Biochemist: The target is an Htaa domain-containing protein from Micrococcaceae.

Target sequence: MMSEPTVERADLGMAWAVKESFVQYVQSMRDGRILLREGAAVTNTRQFYFPFRSRDHSYGDNFVLQFGGEARFLAHHGLMSVSICNPKIIVGPDGACLSIEQGNEIVHLAHLDLPAVSVEDGINMWANVPVALTSAGAAVFADSYSAGETLAPLTMRAPSFVEVS

Starting nanobody: QVQLVESGGGLVQPGGSLRLSCAASGRPSSSSLNKIMAWFRQAPGQGLEAVATINWFDGITYYADSVKGRFTISRDNSKNTLYLQMNSLRAEDTAVYYCAAKEGNSYKPKYWGQGTLVTVSS

Backbone model:
């Protein structure tokens, strides 16, 4: 008998504009650059795409979504270097957060107001998720923004987790 | 508390090469945050110019347009030393060259060396 097909959904991942004014600032600089690595890309709607990597299951409605890729924003002769790398969504009983990697450290970048999930064809989607910067997240942007600052909403798509007994 | 000491400056003819070194010592910042070092230069009567920058962690670099293809910034993690290889030198490269390092997420350098003079002349 034929092997079962394996379908990889190229649209799985996280789409996020980060903060429109910040991105526009970088692009306005003569030496401004945006580097995309490890599968990150830019959509035709000026959002950064981070490919889906994995999903971990926890108790009840708790879960973790790991995305990959890096969007790095450079200006001021490379001395400003802001990296959104391997974003991870952590959903727990006290809410949802977005973390990123900063070198060997994990930074709790933002709080998320996670809406109800939409499900179609085995794919979970959370659309236009509100994003609010933490104090640690503010430091990532060289304190250009305060804790609680609203960032661009994000949209993410991941495979539905299969089970729970 | 990072200390930076440059060396390797001197007199060289146009078309020549020179390698600058910057030895870094002292207590590093947070191990994972923004290990970015840079070379700056100041020519006589001119302002300070960023020449090249390297992220110590992942090796991502920046070069000023005036030096692209001629200068190479690099690092030796075992010696905690930053280098600037300068090839195809021109008279307009004459300047005092400074090593600089930032701390944290600020994009302005906090630590500076005292500089090393490079003179490109016949």
């Amino acid at each position: 008998m034929m092997s079962e097909p394996t379908v990889e959904r190229a649209d799985l991942g996280m789409a996020w504009a980060v903060k429109e004014s910040f991105v526009q600032y970088v692009q306005s600089m003569r030496d401004g650059r945006i580097l995309l690595r490890e599968g990150a890309a830019v959509t035709n709607t000026r959002q950064f795409y981070f490919p889906f990597r994995s999903r971990d299951h926890s108790y009840g409605d708790n879960f973790v979504l790991q995305f990959g890729g890096e969007a790095r924003f450079l200006a001021h002769h490379g001395l400003m270097s802001v990296s959104i790398c391997n974003p991870k969504i952590i959903v727990g009983p006290d809410g949802a957060c977005l973390s990123i990697e900063q070198g060997n450290e994990i930074v709790h970048l933002a709080h998320l107001d996670l809406p109800a999930v939409s499900v179609e064809d085995g794919i979970n989607m959370w659309a236009n998720v509100p994003v609010a910067l933490t104090s640690a997240g503010a430091a990532v942007f060289a304190d250009s923004y305060s804790a609680g600052e609203t960032l661009a909403p994000l949209t993410m798509r991941a495979p539905s987790f299969v089970e729970v007994s | 508390q990072v200390q930076l000491v440059e060396s390797g400056g001197g007199l060289v003819q146009p078309g020549g090469s020179l390698r600058l070194s910057c030895a870094a010592s002292g207590r590093p910042s947070s191990s994972s945050l923004n290990k970015i070092m840079a070379w700056f230069r100041q020519a006589p009567g001119q302002g300070l110019e960023a020449v090249a920058t390297i992220n110590w962690f992942d090796g991502i670099t920046y070069y000023a347009d005036s030096v692209k293809g001629r200068f190479t910034i690099s690092r030796d993690n075992s010696k905690n030393t930053l280098y600037l290889q300068m090839n195809s030198l021109r008279a307009e490269d004459t300047a005092v060259y400074y090593c600089a390092a930032k701390e944290g997420n600020s994009y302005k350098p906090k630590y500076w060396g005292q500089g090393t003079l490079v003179t490109v002349s016949s």

Structural biologist: Every structure and outcome here is a computer prediction, with binding judged by a model's score for the interface rather than measured.

Biochemist: Numbering sequentially along each chain, what does the nanobody mutation I60E do?

Structural biologist: It ranks far lower than the start. In CDR2, I60 rests against target R72. Glutamate might seem a natural partner for arginine, but the mutant has no reliable pose, so I can only infer that a hydrophobic side chain suits this spot.

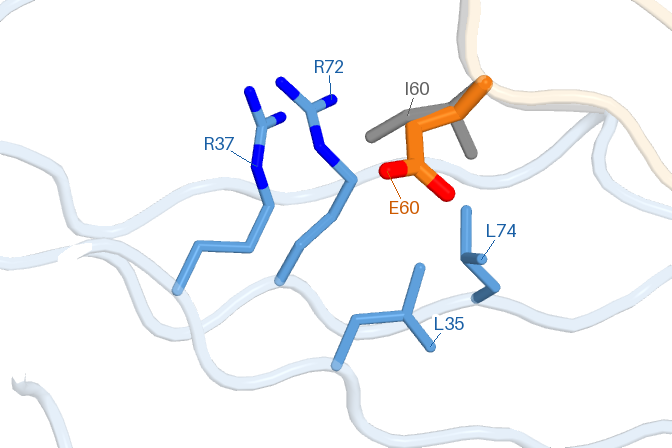
I60E is overlaid on the parent's pose, with the old side chain gray, the new one orange and target L35, R37, R72 and L74 blue. These views use one predicted model apiece and draw its polar contacts as dashes; the text follows the consensus of the predictions, so the two can differ.

Biochemist: What about A38Y in CDR1?

Structural biologist: The calculation strongly disfavors it. A38 just grazes target L79, and the mutant cannot be placed confidently. There is probably no room for a ring.

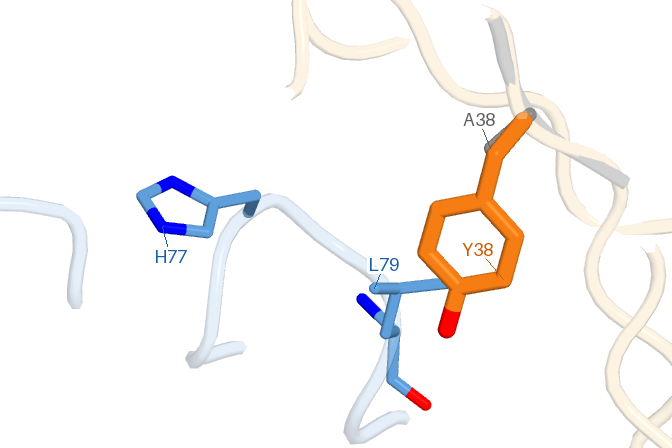
A38Y is overlaid on the parent's pose near target H77 and L79.

Biochemist: And N105Y in CDR3?

Structural biologist: It ranks higher and becomes the parent sequence. The asparagine contacts target A139 and V140 and hydrogen-bonds to the A139 backbone. Tyrosine gives up that bond but keeps the packing and adds A142, suggesting that this nonpolar patch rewards a broad ring.

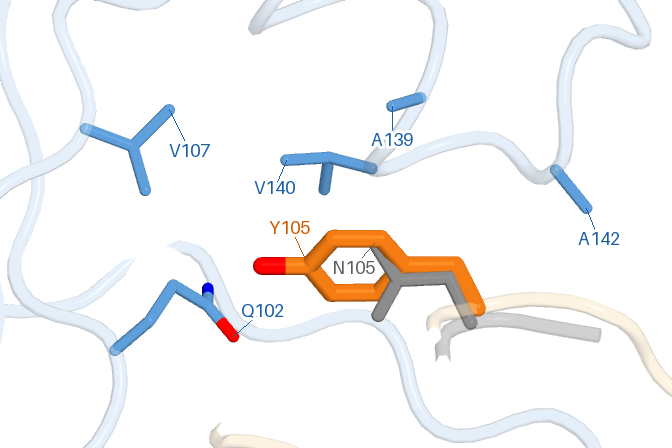
N105Y is shown with target A139, V140 and A142.

Biochemist: How about S31W in CDR1 with F57Y in CDR2?

Structural biologist: The pair is superior by the score, and both carry forward. S31 brushes target E105, whereas W31 finds no steady partner. Y57 keeps the contact with target G103 and adds N104. Binder S32 also gains hydrogen bonds to target N104 and E105. I cannot credit either mutation alone.

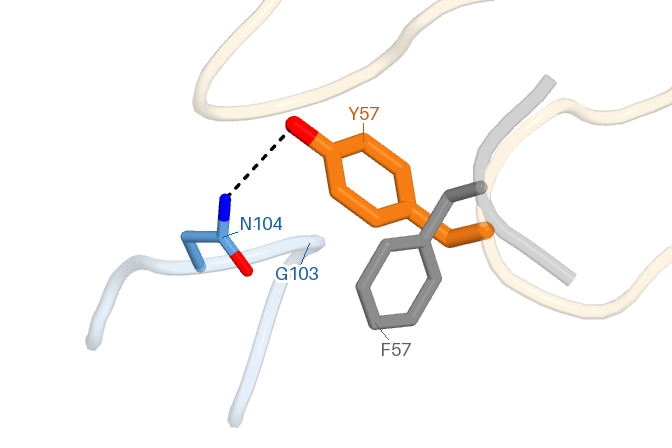
F57Y appears beside target G103 and N104.

Biochemist: What happens with Y57T?

Structural biologist: It ranks lower than the parent sequence. Threonine hardly reaches target G103, and binder S32 and L33 lose their backbone hydrogen bonds to that loop. The ring's reach may help hold the loops together.

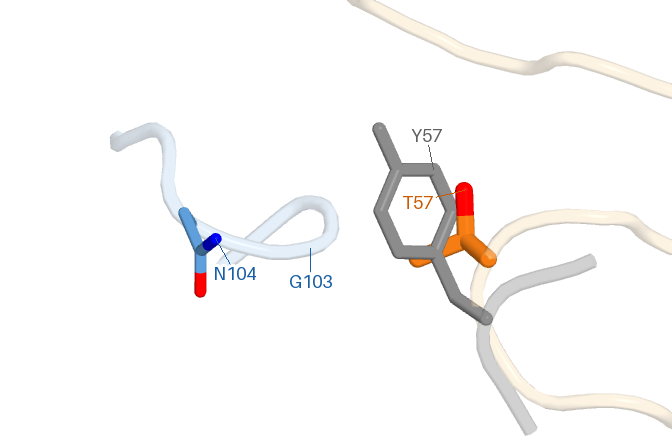
Y57T is shown with target G103 and N104.

Biochemist: And S32A in CDR1 with Y62Q in CDR2?

Structural biologist: That mutant is far inferior by the score. A32 loses the hydrogen bonds to target N104 and E105. Q62 still touches target H77 but hydrogen-bonds to target R33 instead. Binder L33 and Y105 also lose contacts, and either mutation could be responsible.

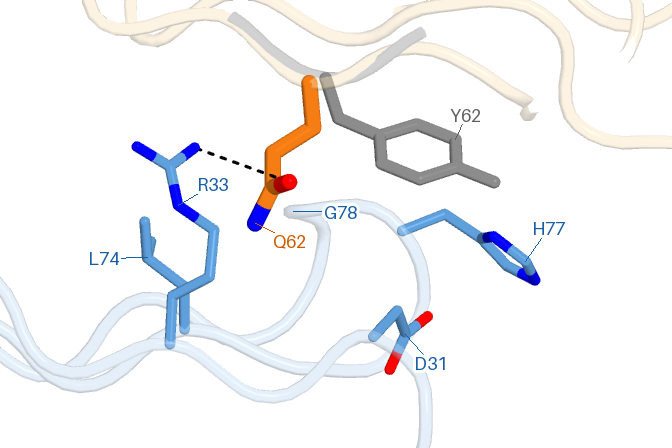
Y62Q appears with target R33, H77 and G78.

Biochemist: What about I36F in CDR1 with P109S in CDR3?

Structural biologist: They rank much lower. Both original residues lie against target L79, and the mutant has no dependable pose. Enlarging one and making the other polar may spoil the fit around that leucine.

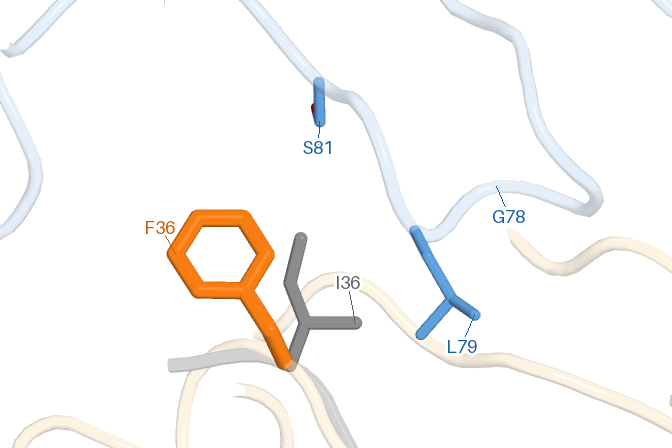
I36F is overlaid on the parent's pose near target G78, L79 and S81.

Biochemist: How do T61L in CDR2 and Y107F in CDR3 fare together?

Structural biologist: They are heavily disfavored by the calculation. T61 lightly touches target R33, whereas leucine lies against R72 and G78. The ring at binder position 107 keeps target H76 and M80 but trades L79 for A142. Binder S32 also loses its hydrogen bonds to the target.

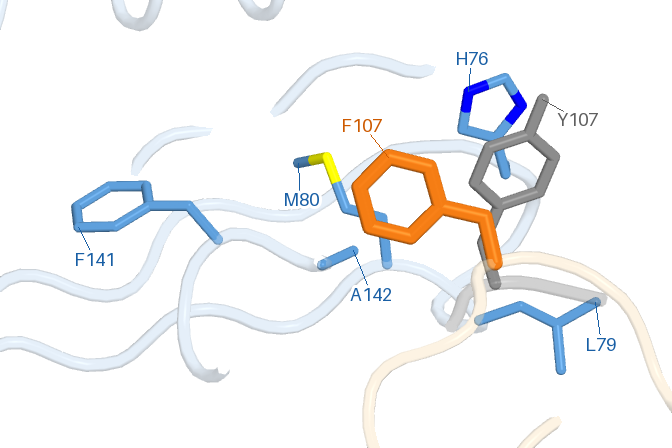
Y107F is shown with target H76, L79, M80 and A142.

Biochemist: And Y107F alone?

Structural biologist: It ranks about the same, so the parent sequence keeps Y107. Either ring contacts target H76, L79 and M80, making the hydroxyl look dispensable. That points to T61L, alone or in combination, as the previous mutant's problem.

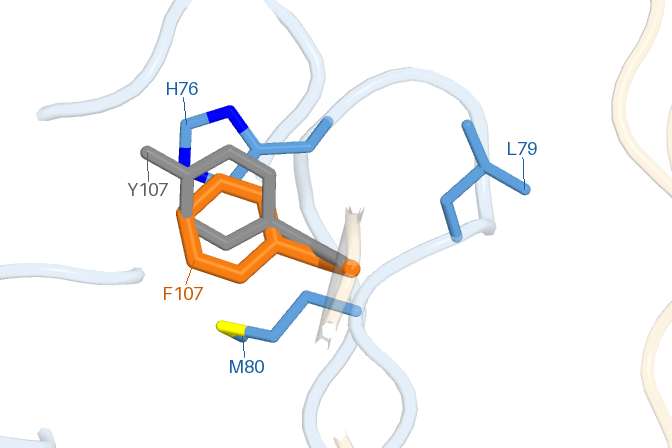
Y107F appears beside target H76, L79 and M80.

Biochemist: What do I60L and Y62L do?

Structural biologist: Together they rank lower. L60 keeps isoleucine's current contact with target L35 and adds L74. L62 touches target R33 and H77 but cannot form tyrosine's hydrogen bond to the histidine. That loss may matter, although binder S32 and L33 lose backbone bonds too.

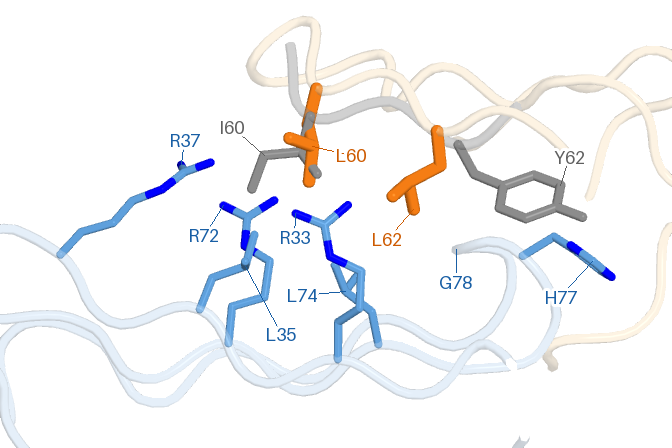
I60L and Y62L are shown with target R33, L35, L74 and H77.

Biochemist: What about D58Y in CDR2?

Structural biologist: By the score it is far inferior. D58 forms salt bridges with target R37 and R72, despite the nearby acidic E70. The mutant cannot be positioned reliably, plausibly because a bulky neutral ring cannot replace that charge pairing.

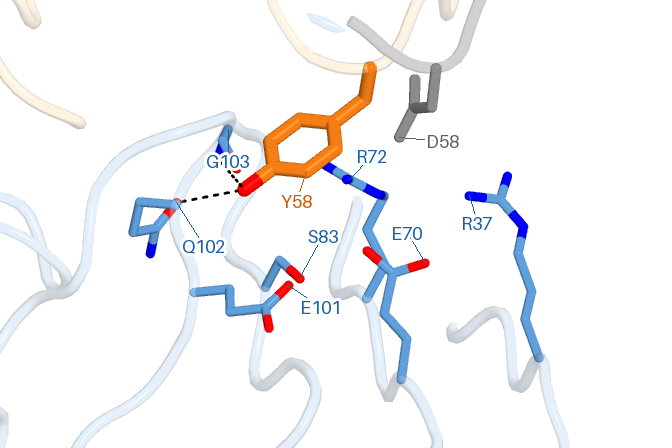
D58Y appears with target R37, E70 and R72.

Biochemist: And K35F in CDR1?

Structural biologist: The calculation favors it, so it joins the parent sequence. Neither lysine nor phenylalanine steadily touches the target. Binder L33 gains contact with target Q102, while binder S32 loses its bonds to target N104 and E105. These contacts do not explain the gain.

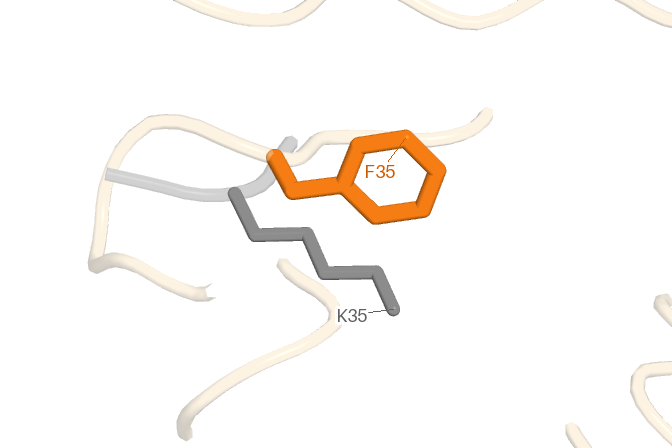
K35F is shown with no target residue close enough to draw.

Biochemist: How about N55S with Y62R, both in CDR2?

Structural biologist: This mutant ranks far lower and has no trustworthy pose. N55 only skims target R72 and S81, while Y62 packs and hydrogen-bonds with H77. A positive charge near target R33 may be unwelcome, but the two mutations' effects cannot be separated.

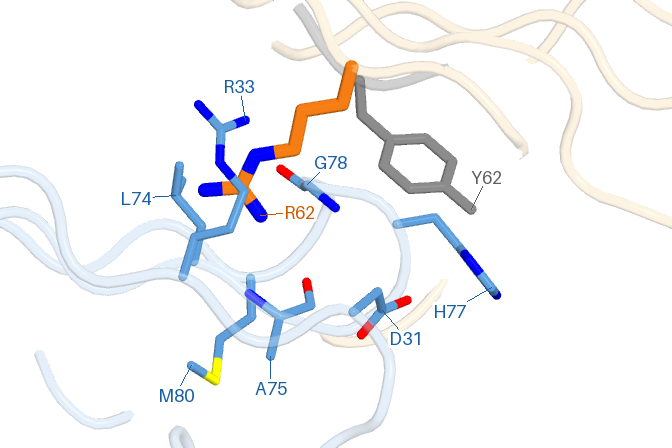
Y62R is overlaid on the parent's pose near target D31, R33 and H77.

Biochemist: What does Y57T do now that binder F35 is present?

Structural biologist: Again it is inferior by the score. Here Y57 lies against target G103 and hydrogen-bonds to N104, while threonine makes no lasting contact. It seems too short in either background.

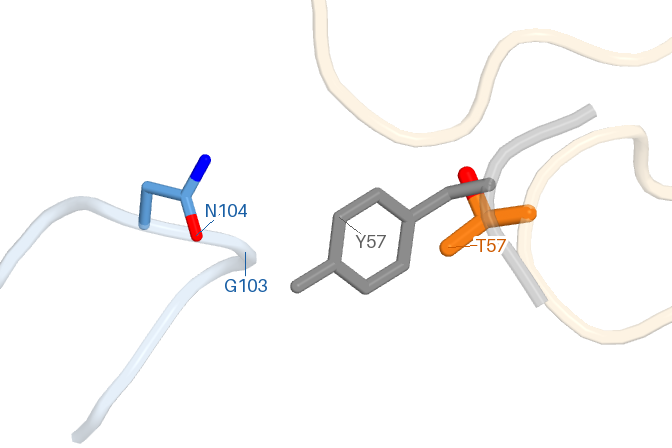
Y57T appears near target G103 and N104.

Biochemist: And I36F with Y105N?

Structural biologist: The calculation strongly disfavors them. F36 spreads from target L79 onto G78 and S81, while N105 keeps only A142 of the nonpolar patch. Binder D58 also loses its salt bridge to target R37. Undoing N105Y probably contributes, but I36F's share is unknown.

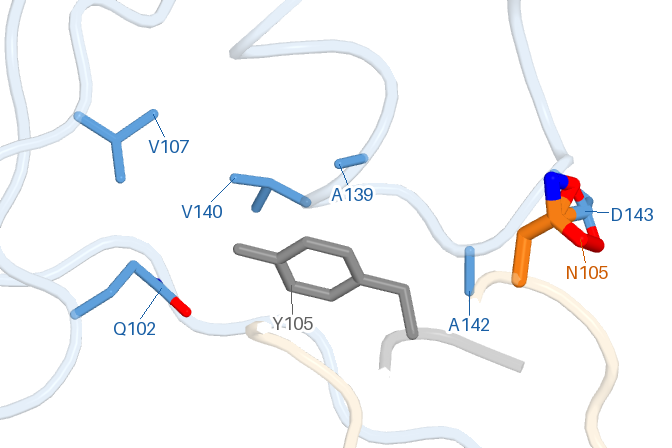
Y105N is shown with target A139, V140 and A142.

Biochemist: What about Y62S with Y105G?

Structural biologist: They rank much lower. S62 still touches target H77, but its hydrogen bond moves to target R33. G105 loses target A139 and V140 and scarcely reaches A142, and binder P109 leaves target L79. Removing both rings probably sacrifices too much packing.

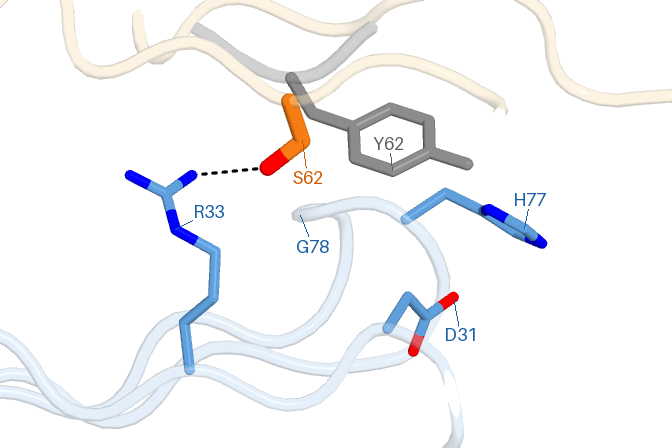
Y62S appears beside target R33, H77 and G78.

Biochemist: And L33E in CDR1?

Structural biologist: It is far inferior by the score. Binder L33 nestles against target Q102 and G103, and no convincing pose emerges with glutamate. Partly burying a charge there may be costly.

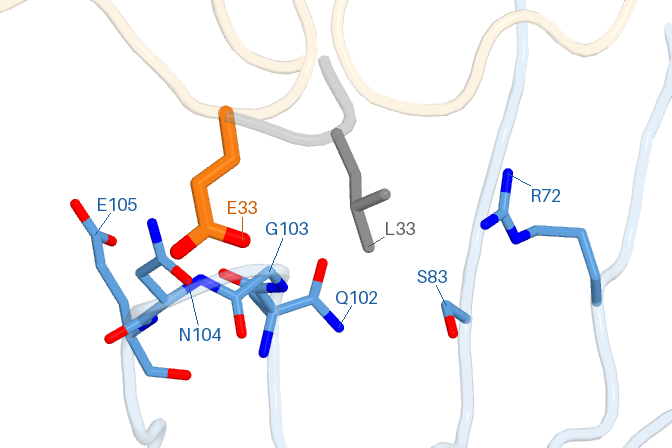
L33E is overlaid on the parent's pose near target Q102, G103 and E105.

Biochemist: Which sequence ranks highest overall?

Structural biologist: The one carrying S31W, K35F, F57Y and N105Y, which ranks far higher than the start and has a confidently predicted interface.

Final nanobody: QVQLVESGGGLVQPGGSLRLSCAASGRPSSWSLNFIMAWFRQAPGQGLEAVATINWYDGITYYADSVKGRFTISRDNSKNTLYLQMNSLRAEDTAVYYCAAKEGYSYKPKYWGQGTLVTVSS

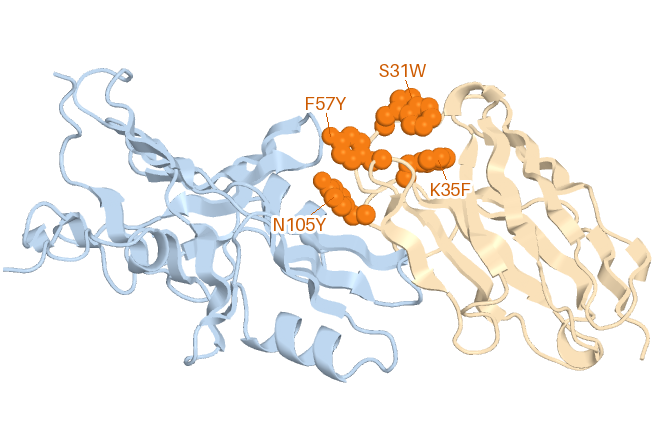
The final complex shows the target in pale blue and the binder in pale orange, with side chains that differ from the start as orange spheres.

Biochemist: So what does this target want from a binder?

Structural biologist: The predictions favor close packing around target H76 to M80. Binder I36 and P109 supply nonpolar contacts to L79, as does an aromatic ring at position 107, where tyrosine and phenylalanine serve about equally. Binder Y62 and T53 hydrogen-bond to target H77.

Around that core, they favor acidic D58 facing target R37 and R72, and tyrosine at 105 covering target A139, V140 and A142. Hydrophobic L33 and aromatic Y57 suit the target's Q102 to N104 loop, and hydrophobic I60 suits target L35. Binder F35 is favored without a clear structural reason.

They disfavor glutamate at binder positions 33 and 60, tyrosine at 38 and 58, and shortening 57 to threonine. Leucine at 61 is suspect. Every mutant that replaces Y62 or enlarges I36 also ranks lower, though each carries a second mutation, so those cautions are less certain.